The target is an SCP domain-containing protein from leotiomyceta.

Target sequence: MMLPTKTSLLASFALLGATQAHYMDIIGDWRWRMGLYQLQYSSSLEANARKTVVDSNGQMIHQLNPGSYGQVLAPGGTSDNDFWRVLVGGWLCELPNAPGMNGVCAEASKGWYYGGQTGHAELMRSTQLKTIGCAQYKGIWACDLGY

Starting minibinder: MARLRLRFEGQSFEVDLAESRYLPSFGRAPDGSRVQVWRESDGLLRVLFFDADGRFLAERLVAH

Predicted complex (target, then binder):
Amino acid sequence: MMLPTKTSLLASFALLGATQAHYMDIIGDWRWRMGLYQLQYSSSLEANARKTVVDSNGQMIHQLNPGSYGQVLAPGGTSDNDFWRVLVGGWLCELPNAPGMNGVCAEASKGWYYGGQTGHAELMRSTQLKTIGCAQYKGIWACDLGY
Amino acid sequence: MARLRLRFEGQSFEVDLAESRYLPSFGRAPDGSRVQVWRESDGLLRVLFFDADGRFLAERLVAH
């Protein structure tokens, strides 16, 4: 590693340090698999999602703070694999035959109960909303979506 | 039988959801503000918020 080119090293480090939230990489991968445009990360929607899960204190209660035009909730842990299971199993697999799912729901749906609901998958597949932010607290994930 | 729990502008609502997309569901908060809920599709809800005077405040989507 060359350290003497301060500007070059800082530019490279700044680019690496400007990473989006880890859950955004998972969302981006699945939107790409589904043939959908990328949602843009929003720190304000992430803050709204965090406020929802903190105020709900482990309960499944929607909270529609300013700027949030859509919201999905699900139980899940904090790891990237936990978020993958929430996104794919909890939300997207409500529509297991939708474009891009490619049979993943045979395994990913295990442990999820949908009750005939499709709204989480419909929101996460939105072609109208443009921005997203998510947060987790006390076993609950929220994602807030906006324009 | 399905029940939606949500908060908006410091108020809490509980709404017993109609099963038909052609029927609204209603809720009220203690301050008199109101919510009207429609099934946008079989699995997506459109939520309309009104103040206590019936003035429209906001429209939101929630998954339930």
């Amino acid at each position: 590693m060359m350290l003497p080119t301060k500007t070059s090293l800082l530019a490279s480090f700044a680019l690496l340090g400007a990473t989006q939230a880890h859950y955004m990489d998972i969302i981006g991968d699945w939107r790409w698999r589904m043939g959908l445009y990328q949602l843009q990360y929003s720190s304000s929607l992430e803050a709204n999602a965090r406020k929802t899960v903190v105020d709900s204190n482990g309960q499944m209660i929607h909270q529609l703070n300013p700027g949030s035009y859509g919201q999905v909730l699900a139980p899940g842990g904090t790891s990237d694999n936990d978020f993958w299971r929430v996104l794919v199993g909890g939300w997207l697999c409500e529509l297991p035959n939708a474009p891009g799912m490619n049979g993943v729901c045979a395994e990913a749906s295990k442990g999820w109960y949908y009750g005939g609901q499709t709204g989480h998958a419909e929101l996460m597949r939105s072609t109208q909303l443009k921005t997203i932010g998510c947060a987790q607290y006390k076993g609950i994930w929220a994602c807030d979506l906006g324009y | 039988m399905a029940r939606l729990r949500l908060r908006f502008e410091g108020q809490s609502f509980e709404v017993d959801l109609a099963e038909s997309r052609y029927l609204p569901s209603f809720g009220r908060a203690p301050d008199g503000s109101r919510v009207q809920v429609w099934r946008e599709s079989d699995g997506l809800l459109r939520v309309l918020f009104f103040d206590a005077d019936g003035r429209f405040l906001a429209e939101r989507l929630v998954a339930h």

Every structure and every effect on binding described here comes from computation, not from experiment.

## Candidate 1

Problem: The starting binder has no reliably modelled position on the target, so its contacts are unknown. With tyrosine in place of Leu4, on its first strand, is it predicted to bind more tightly or more loosely?

Solution: More loosely, by prediction. Its position stays uncertain, so no contact explains the loss. Leu4 stays.

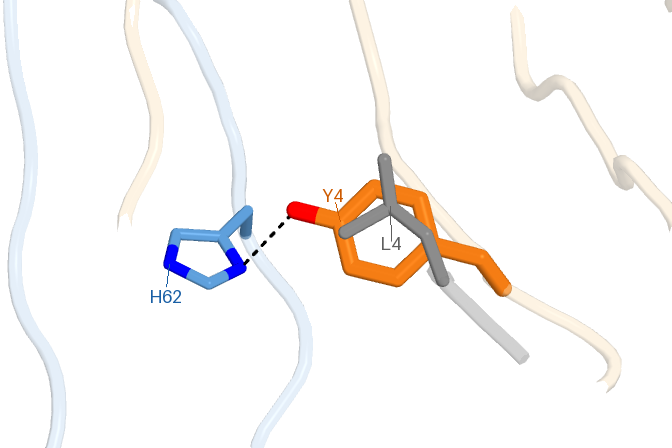
Tyrosine in place of Leu4 near target His62, with the old side chain gray, the new one orange and target residues blue. Only one of the repeated predictions is pictured each time, with dashes for its possible hydrogen bonds; only those that persist from model to model count as bonds in the text.

## Candidate 2

Problem: Binder Arg5 and Glu59, on the first and sixth strands, have no known partners. Are valine in place of Arg5 and isoleucine in place of Glu59 predicted to harm or help the complex?

Solution: Neither; the computed effect is roughly neutral. Trading two charges for nonpolar groups leaves the placement unresolved, and neither mutation is kept.

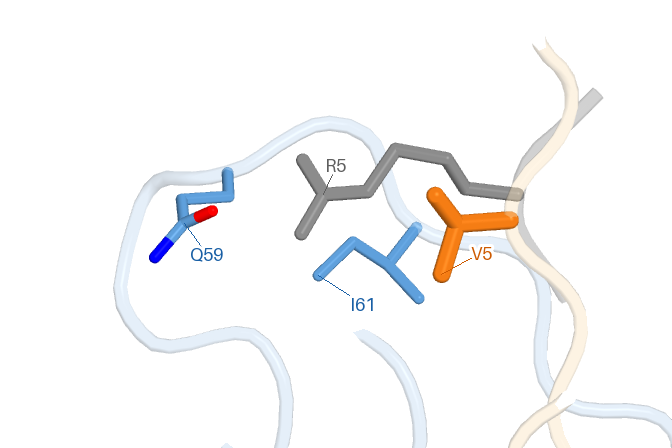
Valine in place of Arg5, with target Gln59 and Ile61.

## Candidate 3

Problem: Binder Leu44, on the fifth strand, and Ala63, in the tail, also lack known partners. With valine in place of Leu44 and tyrosine in place of Ala63, does the modelled binder become less sticky?

Solution: Yes, it is predicted to be less sticky. There is still no dependable arrangement to explain why, and both mutations are dropped.

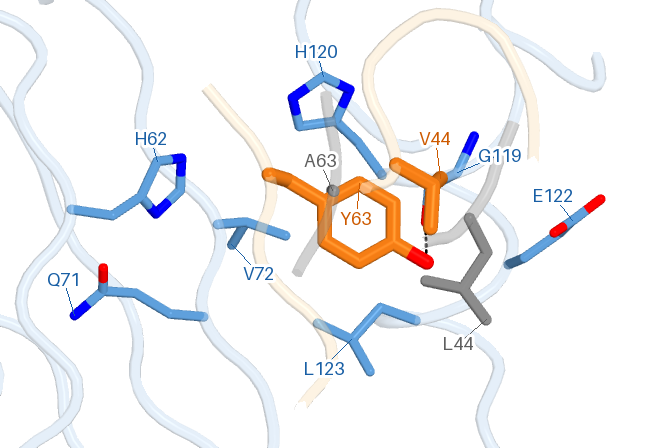
Tyrosine in place of Ala63 and valine in place of Leu44, with target His62, His120, Glu122 and Leu123.

## Candidate 4

Problem: Again from the unplaced starting binder, do isoleucine in place of Leu44 and asparagine in place of the terminal His64 give tighter or looser predicted binding?

Solution: Much tighter, and the model now places the binder confidently. Ile44 rests against Glu122 and Leu123 on a target helix, while Asn64 grazes target Gln117 and His120. Isoleucine's branched shape favors strands and may steady this contact, but either mutation could be responsible. This becomes the best design so far.

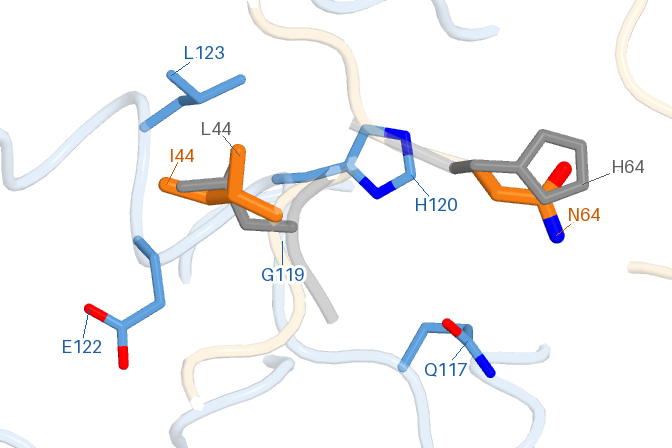
Isoleucine in place of Leu44 and asparagine in place of His64, with target Gln117, His120, Glu122 and Leu123.

## Candidate 5

Problem: Binder Pro30, in a loop, and Arg46, on the fifth strand, make no lasting target contact. Are glutamate in place of Pro30 and lysine in place of Arg46 expected to be harmful or helpful?

Solution: Very harmful in the model, which can no longer place the binder reliably. No lost side-chain contact explains this; either original residue may support the binder's own shape. Both stay.

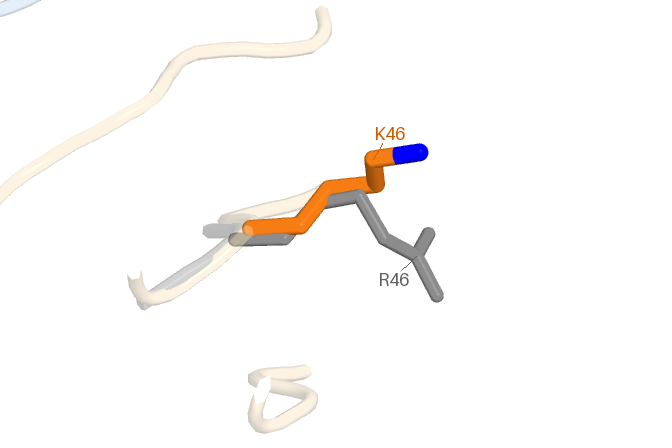
Lysine in place of Arg46, with no target residue close enough to draw.

## Candidate 6

Problem: Binder Ala2, near the chain's start, also has no steady partner. With serine in place of Ala2 and lysine in place of Arg46, does predicted stickiness fall?

Solution: Yes, sharply, and the placement is again uncertain. Two losses sharing Lys46 cast suspicion on it, though it is never tested alone. Neither mutation is kept.

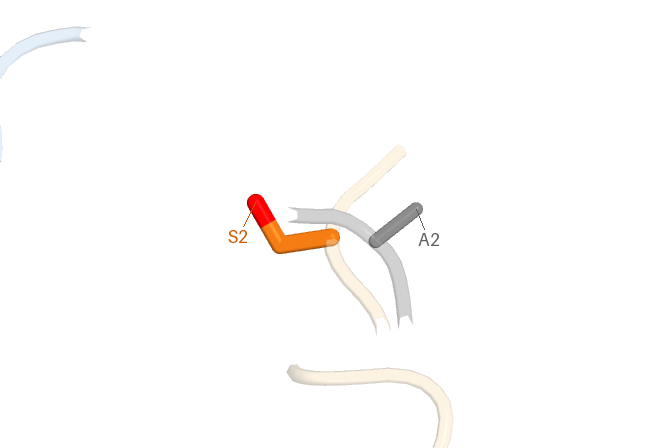
Serine in place of Ala2, with no target residue close enough to draw.

## Candidate 7

Problem: Binder loop residues Ala18 and Leu23 do not steadily touch the target. With isoleucine in place of Ala18 and arginine in place of Leu23, is predicted binding tighter or looser than for the best design so far?

Solution: Much tighter, by prediction. Neither new residue makes a lasting target contact, so any explanation is indirect, perhaps a better-supported fold. Both mutations carry forward.

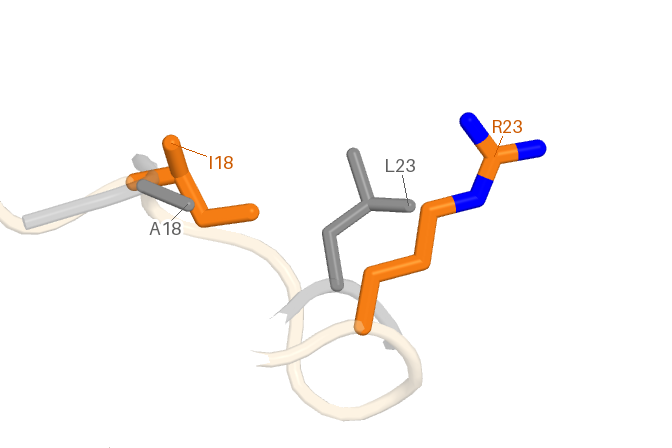
Isoleucine in place of Ala18 and arginine in place of Leu23, with no target residue close enough to draw.

## Candidate 8

Problem: Binder Arg5 hydrogen-bonds to target Gln59, lies against Ile61 and pairs backbones with His62. Binder Arg60, on the sixth strand, touches target Leu64 and Tyr69 and hydrogen-bonds to the Ser68 backbone. Do valine in place of Arg5 and methionine in place of Arg60 harm or help the modelled complex?

Solution: They are predicted to help. Val5 loses the Gln59 bond but keeps the other contacts. Met60 gives up the Ser68 bond and spreads across target Leu64, Ser68, Tyr69, Gly70 and Gln71, a patch that may suit an uncharged, flexible chain. Binder Ser41 and the Gly43 backbone gain hydrogen bonds to target Glu122, while binder Asp42 loses its bond to Thr118 and leaves the like-charged Glu122. Both mutations carry forward.

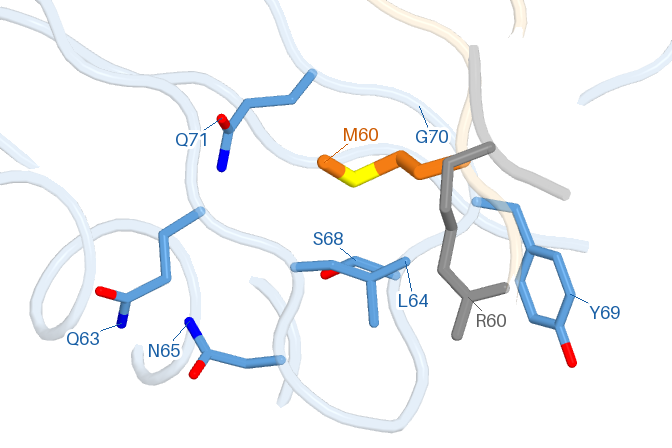
Methionine in place of Arg60, with target Leu64, Ser68, Tyr69, Gly70 and Gln71.

## Candidate 9

Problem: Binder Gly43, on the fifth strand, bonds through its backbone to target Glu122, and binder Glu59 skims target Leu64 and Ser68. With phenylalanine in place of Gly43 and aspartate in place of Glu59, is the binder expected to be less sticky?

Solution: Yes, less sticky in the model. Phe43 reaches target Gly116, Gln117 and Thr118, but the bonds to Glu122 from binder positions 41 and 43 disappear. Asp59 makes only glancing contacts. The ring may displace this turn of the binder, though its effect is not isolated. Both mutations are dropped.

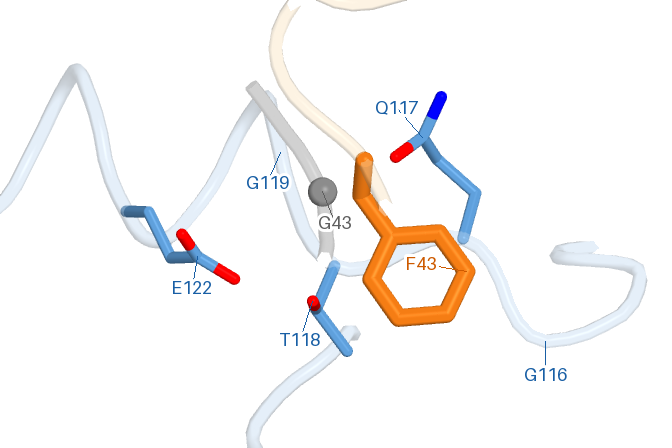
Phenylalanine in place of Gly43, with target Gly116, Gln117, Thr118 and Glu122.

## Candidate 10

Problem: Binder Val5 lies against target Ile61 and pairs backbones with His62. Does arginine in place of Val5 make predicted binding tighter or looser?

Solution: Tighter, by prediction. Arg5 keeps both contacts and regains the hydrogen bond to target Gln59, probably because its long stem covers Ile61 while its polar tip reaches farther. It is kept. The best design so far now differs from candidate 7 only by Met60, which points to methionine as the source of candidate 8's gain.

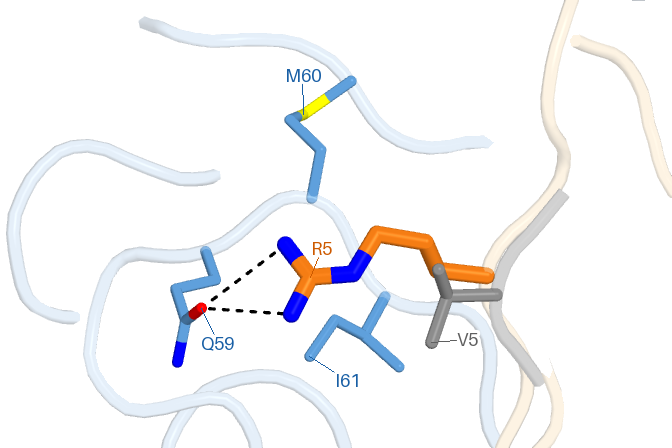
Arginine in place of Val5, with target Gln59, Met60 and Ile61.

## Candidate 11

Problem: Binder Tyr22, in a loop, has no steady target partner, while binder Met60 covers target Leu64 and Ser68 through Gln71. Are alanine in place of Tyr22 and arginine in place of Met60 predicted to harm or help?

Solution: The computed harm is large. Arg60 bonds to the Ser68 backbone but leaves Gly70 and Gln71, and binder Arg7 loses a hydrogen bond to target Gln63. Ala22 makes no steady target contact, but removing the ring could weaken the binder's fold. Neither mutation is kept.

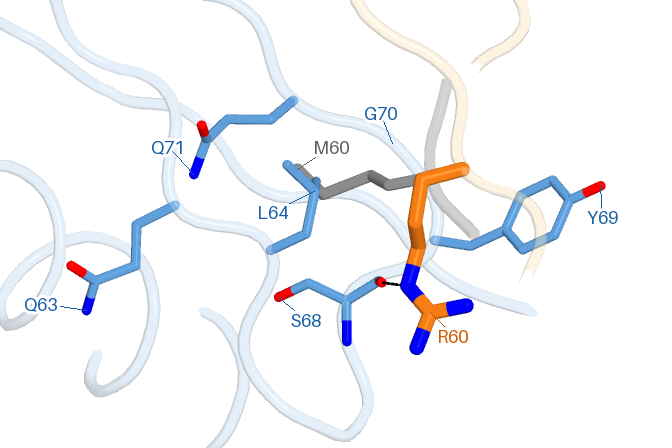
Arginine in place of Met60, with target Leu64, Ser68, Tyr69, Gly70 and Gln71.

## Candidate 12

Problem: Binder Leu6, on the first strand, only brushes target Ile61 and His62. With phenylalanine in place of Leu6, does the modelled binder become less sticky?

Solution: Yes, far less sticky by prediction. Phe6 presses against target His62, and binder Asn64 settles against target Gln117, so the contacts do not explain the loss. The larger ring may crowd a strand whose backbone must meet the target closely. Leu6 stays.

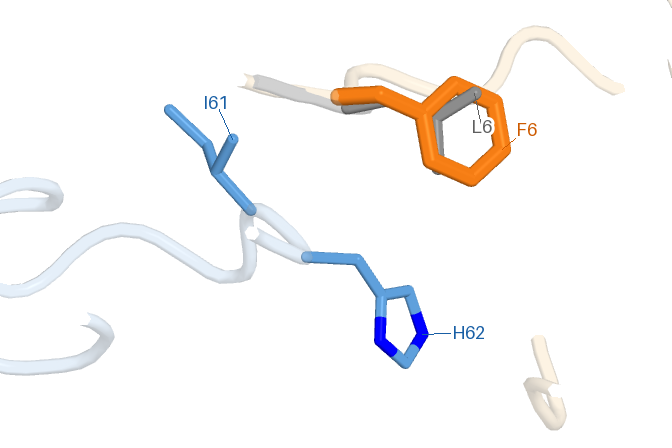
Phenylalanine in place of Leu6, with target Ile61 and His62.

## Candidate 13

Problem: Binder Met60 spans target Leu64 and Ser68 through Gln71. Is predicted binding tighter or looser with histidine in place of Met60?

Solution: Looser, in the model. His60 touches the same residues, so the difference probably lies in the quality of the fit: a rigid, polar ring may suit this patch less than a pliable, nonpolar chain. Met60 stays.

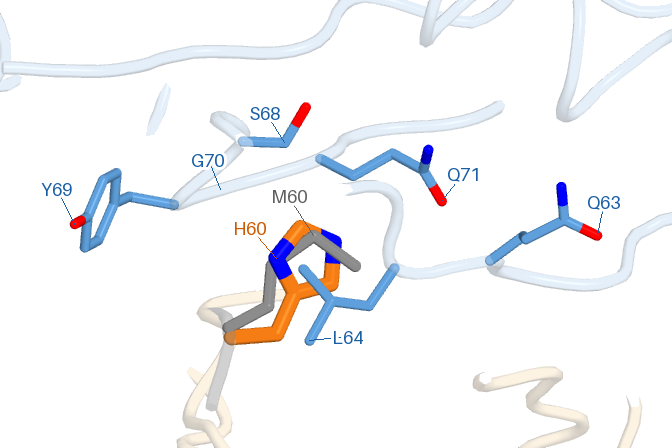
Histidine in place of Met60, with target Leu64, Ser68, Tyr69, Gly70 and Gln71.

## Candidate 14

Problem: Binder Arg7 lies against target Ile61 and Gln63, hydrogen-bonds to Gln63 and pairs backbones with His62 and Leu64. Binder Leu61, on the sixth strand, pairs backbones with target Tyr69 and Gln71 and touches Leu123. Are tyrosine in place of Arg7 and histidine in place of Leu61 expected to harm or help?

Solution: They are predicted to harm, although the backbone pairing survives. Tyr7 reaches target Asp55 and Ser56 but loses the Gln63 bond. His61 hydrogen-bonds to Tyr69 and leaves Leu123, while binder Met60 slips off Tyr69 and Gly70. The new contacts apparently do not repay the losses, and both mutations are dropped.

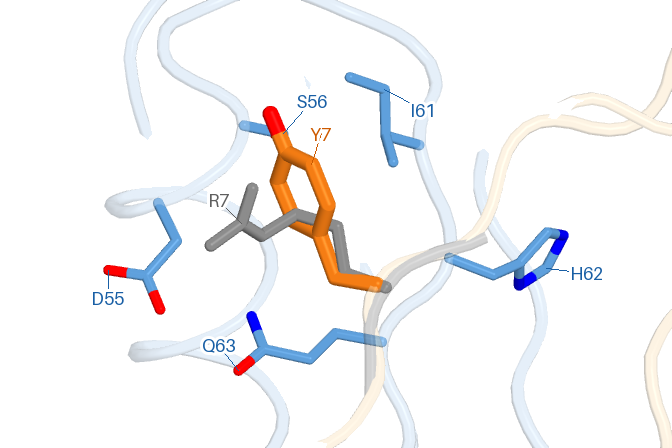
Tyrosine in place of Arg7, with target Asp55, Ser56, Ile61 and Gln63.

## Candidate 15

Problem: Binder Met60 covers the patch around target Tyr69, and binder Leu61 touches target Leu123. With arginine in place of Met60 and phenylalanine in place of Leu61, does predicted stickiness fall?

Solution: Yes, it falls. Arg60 again covers less of the patch, and Phe61 keeps the backbone pairing but loses Leu123. Either loss could matter, and neither mutation is kept.

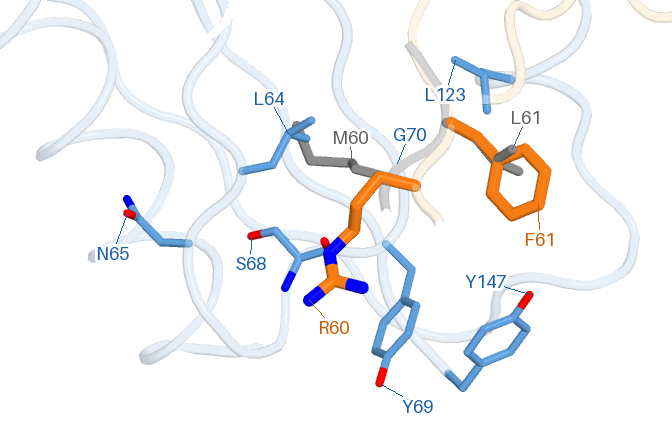
Arginine in place of Met60 and phenylalanine in place of Leu61, with target Leu64, Ser68, Tyr69 and Leu123.

## Candidate 16

Problem: Binder Leu61 links the target's Tyr69 strand to Leu123. Binder Ala63 sits against target Gly119 and His120 and bonds through its backbone to His62. Do threonine in place of Leu61 and glutamine in place of Ala63 tighten or loosen predicted binding?

Solution: They loosen it greatly, and the modelled position becomes unreliable. Threonine may be too short and polar for Leu123, or glutamine too large to fit against the helix. Both mutations are dropped.

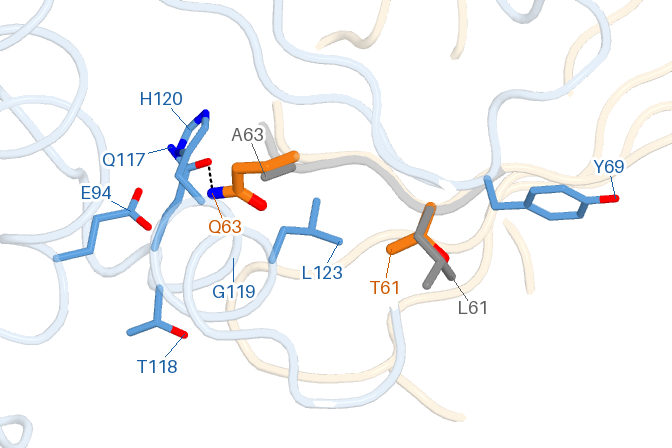
Glutamine in place of Ala63 and threonine in place of Leu61, with target Tyr69, Gly119, His120 and Leu123.

## Candidate 17

Problem: Binder Ile44 rests against target Glu122 and Leu123, and binder Met60 covers the Tyr69 patch. Are leucine in place of Ile44 and arginine in place of Met60 predicted to be harmful or helpful?

Solution: Very harmful, by prediction. Leu44 keeps the same partners, but Arg60 leaves Gly70 and Gln71. Binder Arg7 loses its bond to target Gln63, and binder Phe8 loses target Leu64. The interface seems to shift, though the mutations' shares cannot be separated. Neither is kept.

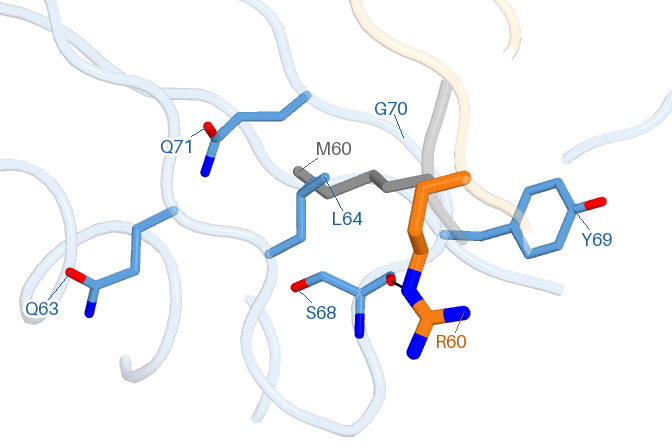
Arginine in place of Met60, with target Leu64, Ser68, Tyr69, Gly70 and Gln71.

## What the target favors

Candidate 10 is the best design overall, with a confidently modelled interface and far stronger predicted binding than the start. It carries Ile18, Arg23, Ile44, Met60 and Asn64.

Final sequence: MARLRLRFEGQSFEVDLIESRYRPSFGRAPDGSRVQVWRESDGILRVLFFDADGRFLAEMLVAN

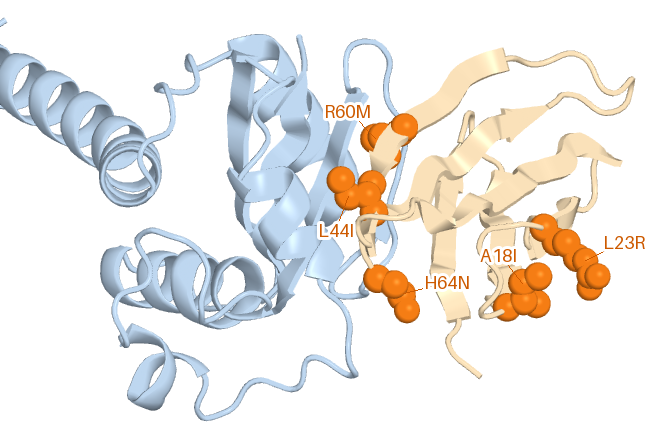
The final complex, with the target pale blue, the binder pale orange and side chains that differ from the start as orange spheres.

The predictions favor two stretches of backbone pairing: binder positions 5 and 7 with target His62 and Leu64, and binder position 61 with target Tyr69 and Gln71. Arginines at 5 and 7 cover target Ile61 and hydrogen-bond to Gln59 and Gln63. Flexible, nonpolar methionine suits position 60, joining binder Phe8 and Phe49 around target Leu64.

Against the target helix, the predictions favor aliphatic Ile44 and Leu61 at Leu123, small Ala63 at Gly119 and His120, and Gly43 with its backbone bond to Glu122. These preferences, like those for Arg7, Ile18, Arg23 and Asn64, rest on paired mutations and are less certain.

The predictions argue against phenylalanine at binder position 6, valine at 5, histidine or arginine at 60 and, more tentatively, lysine at 46 and rings at 43 or 61.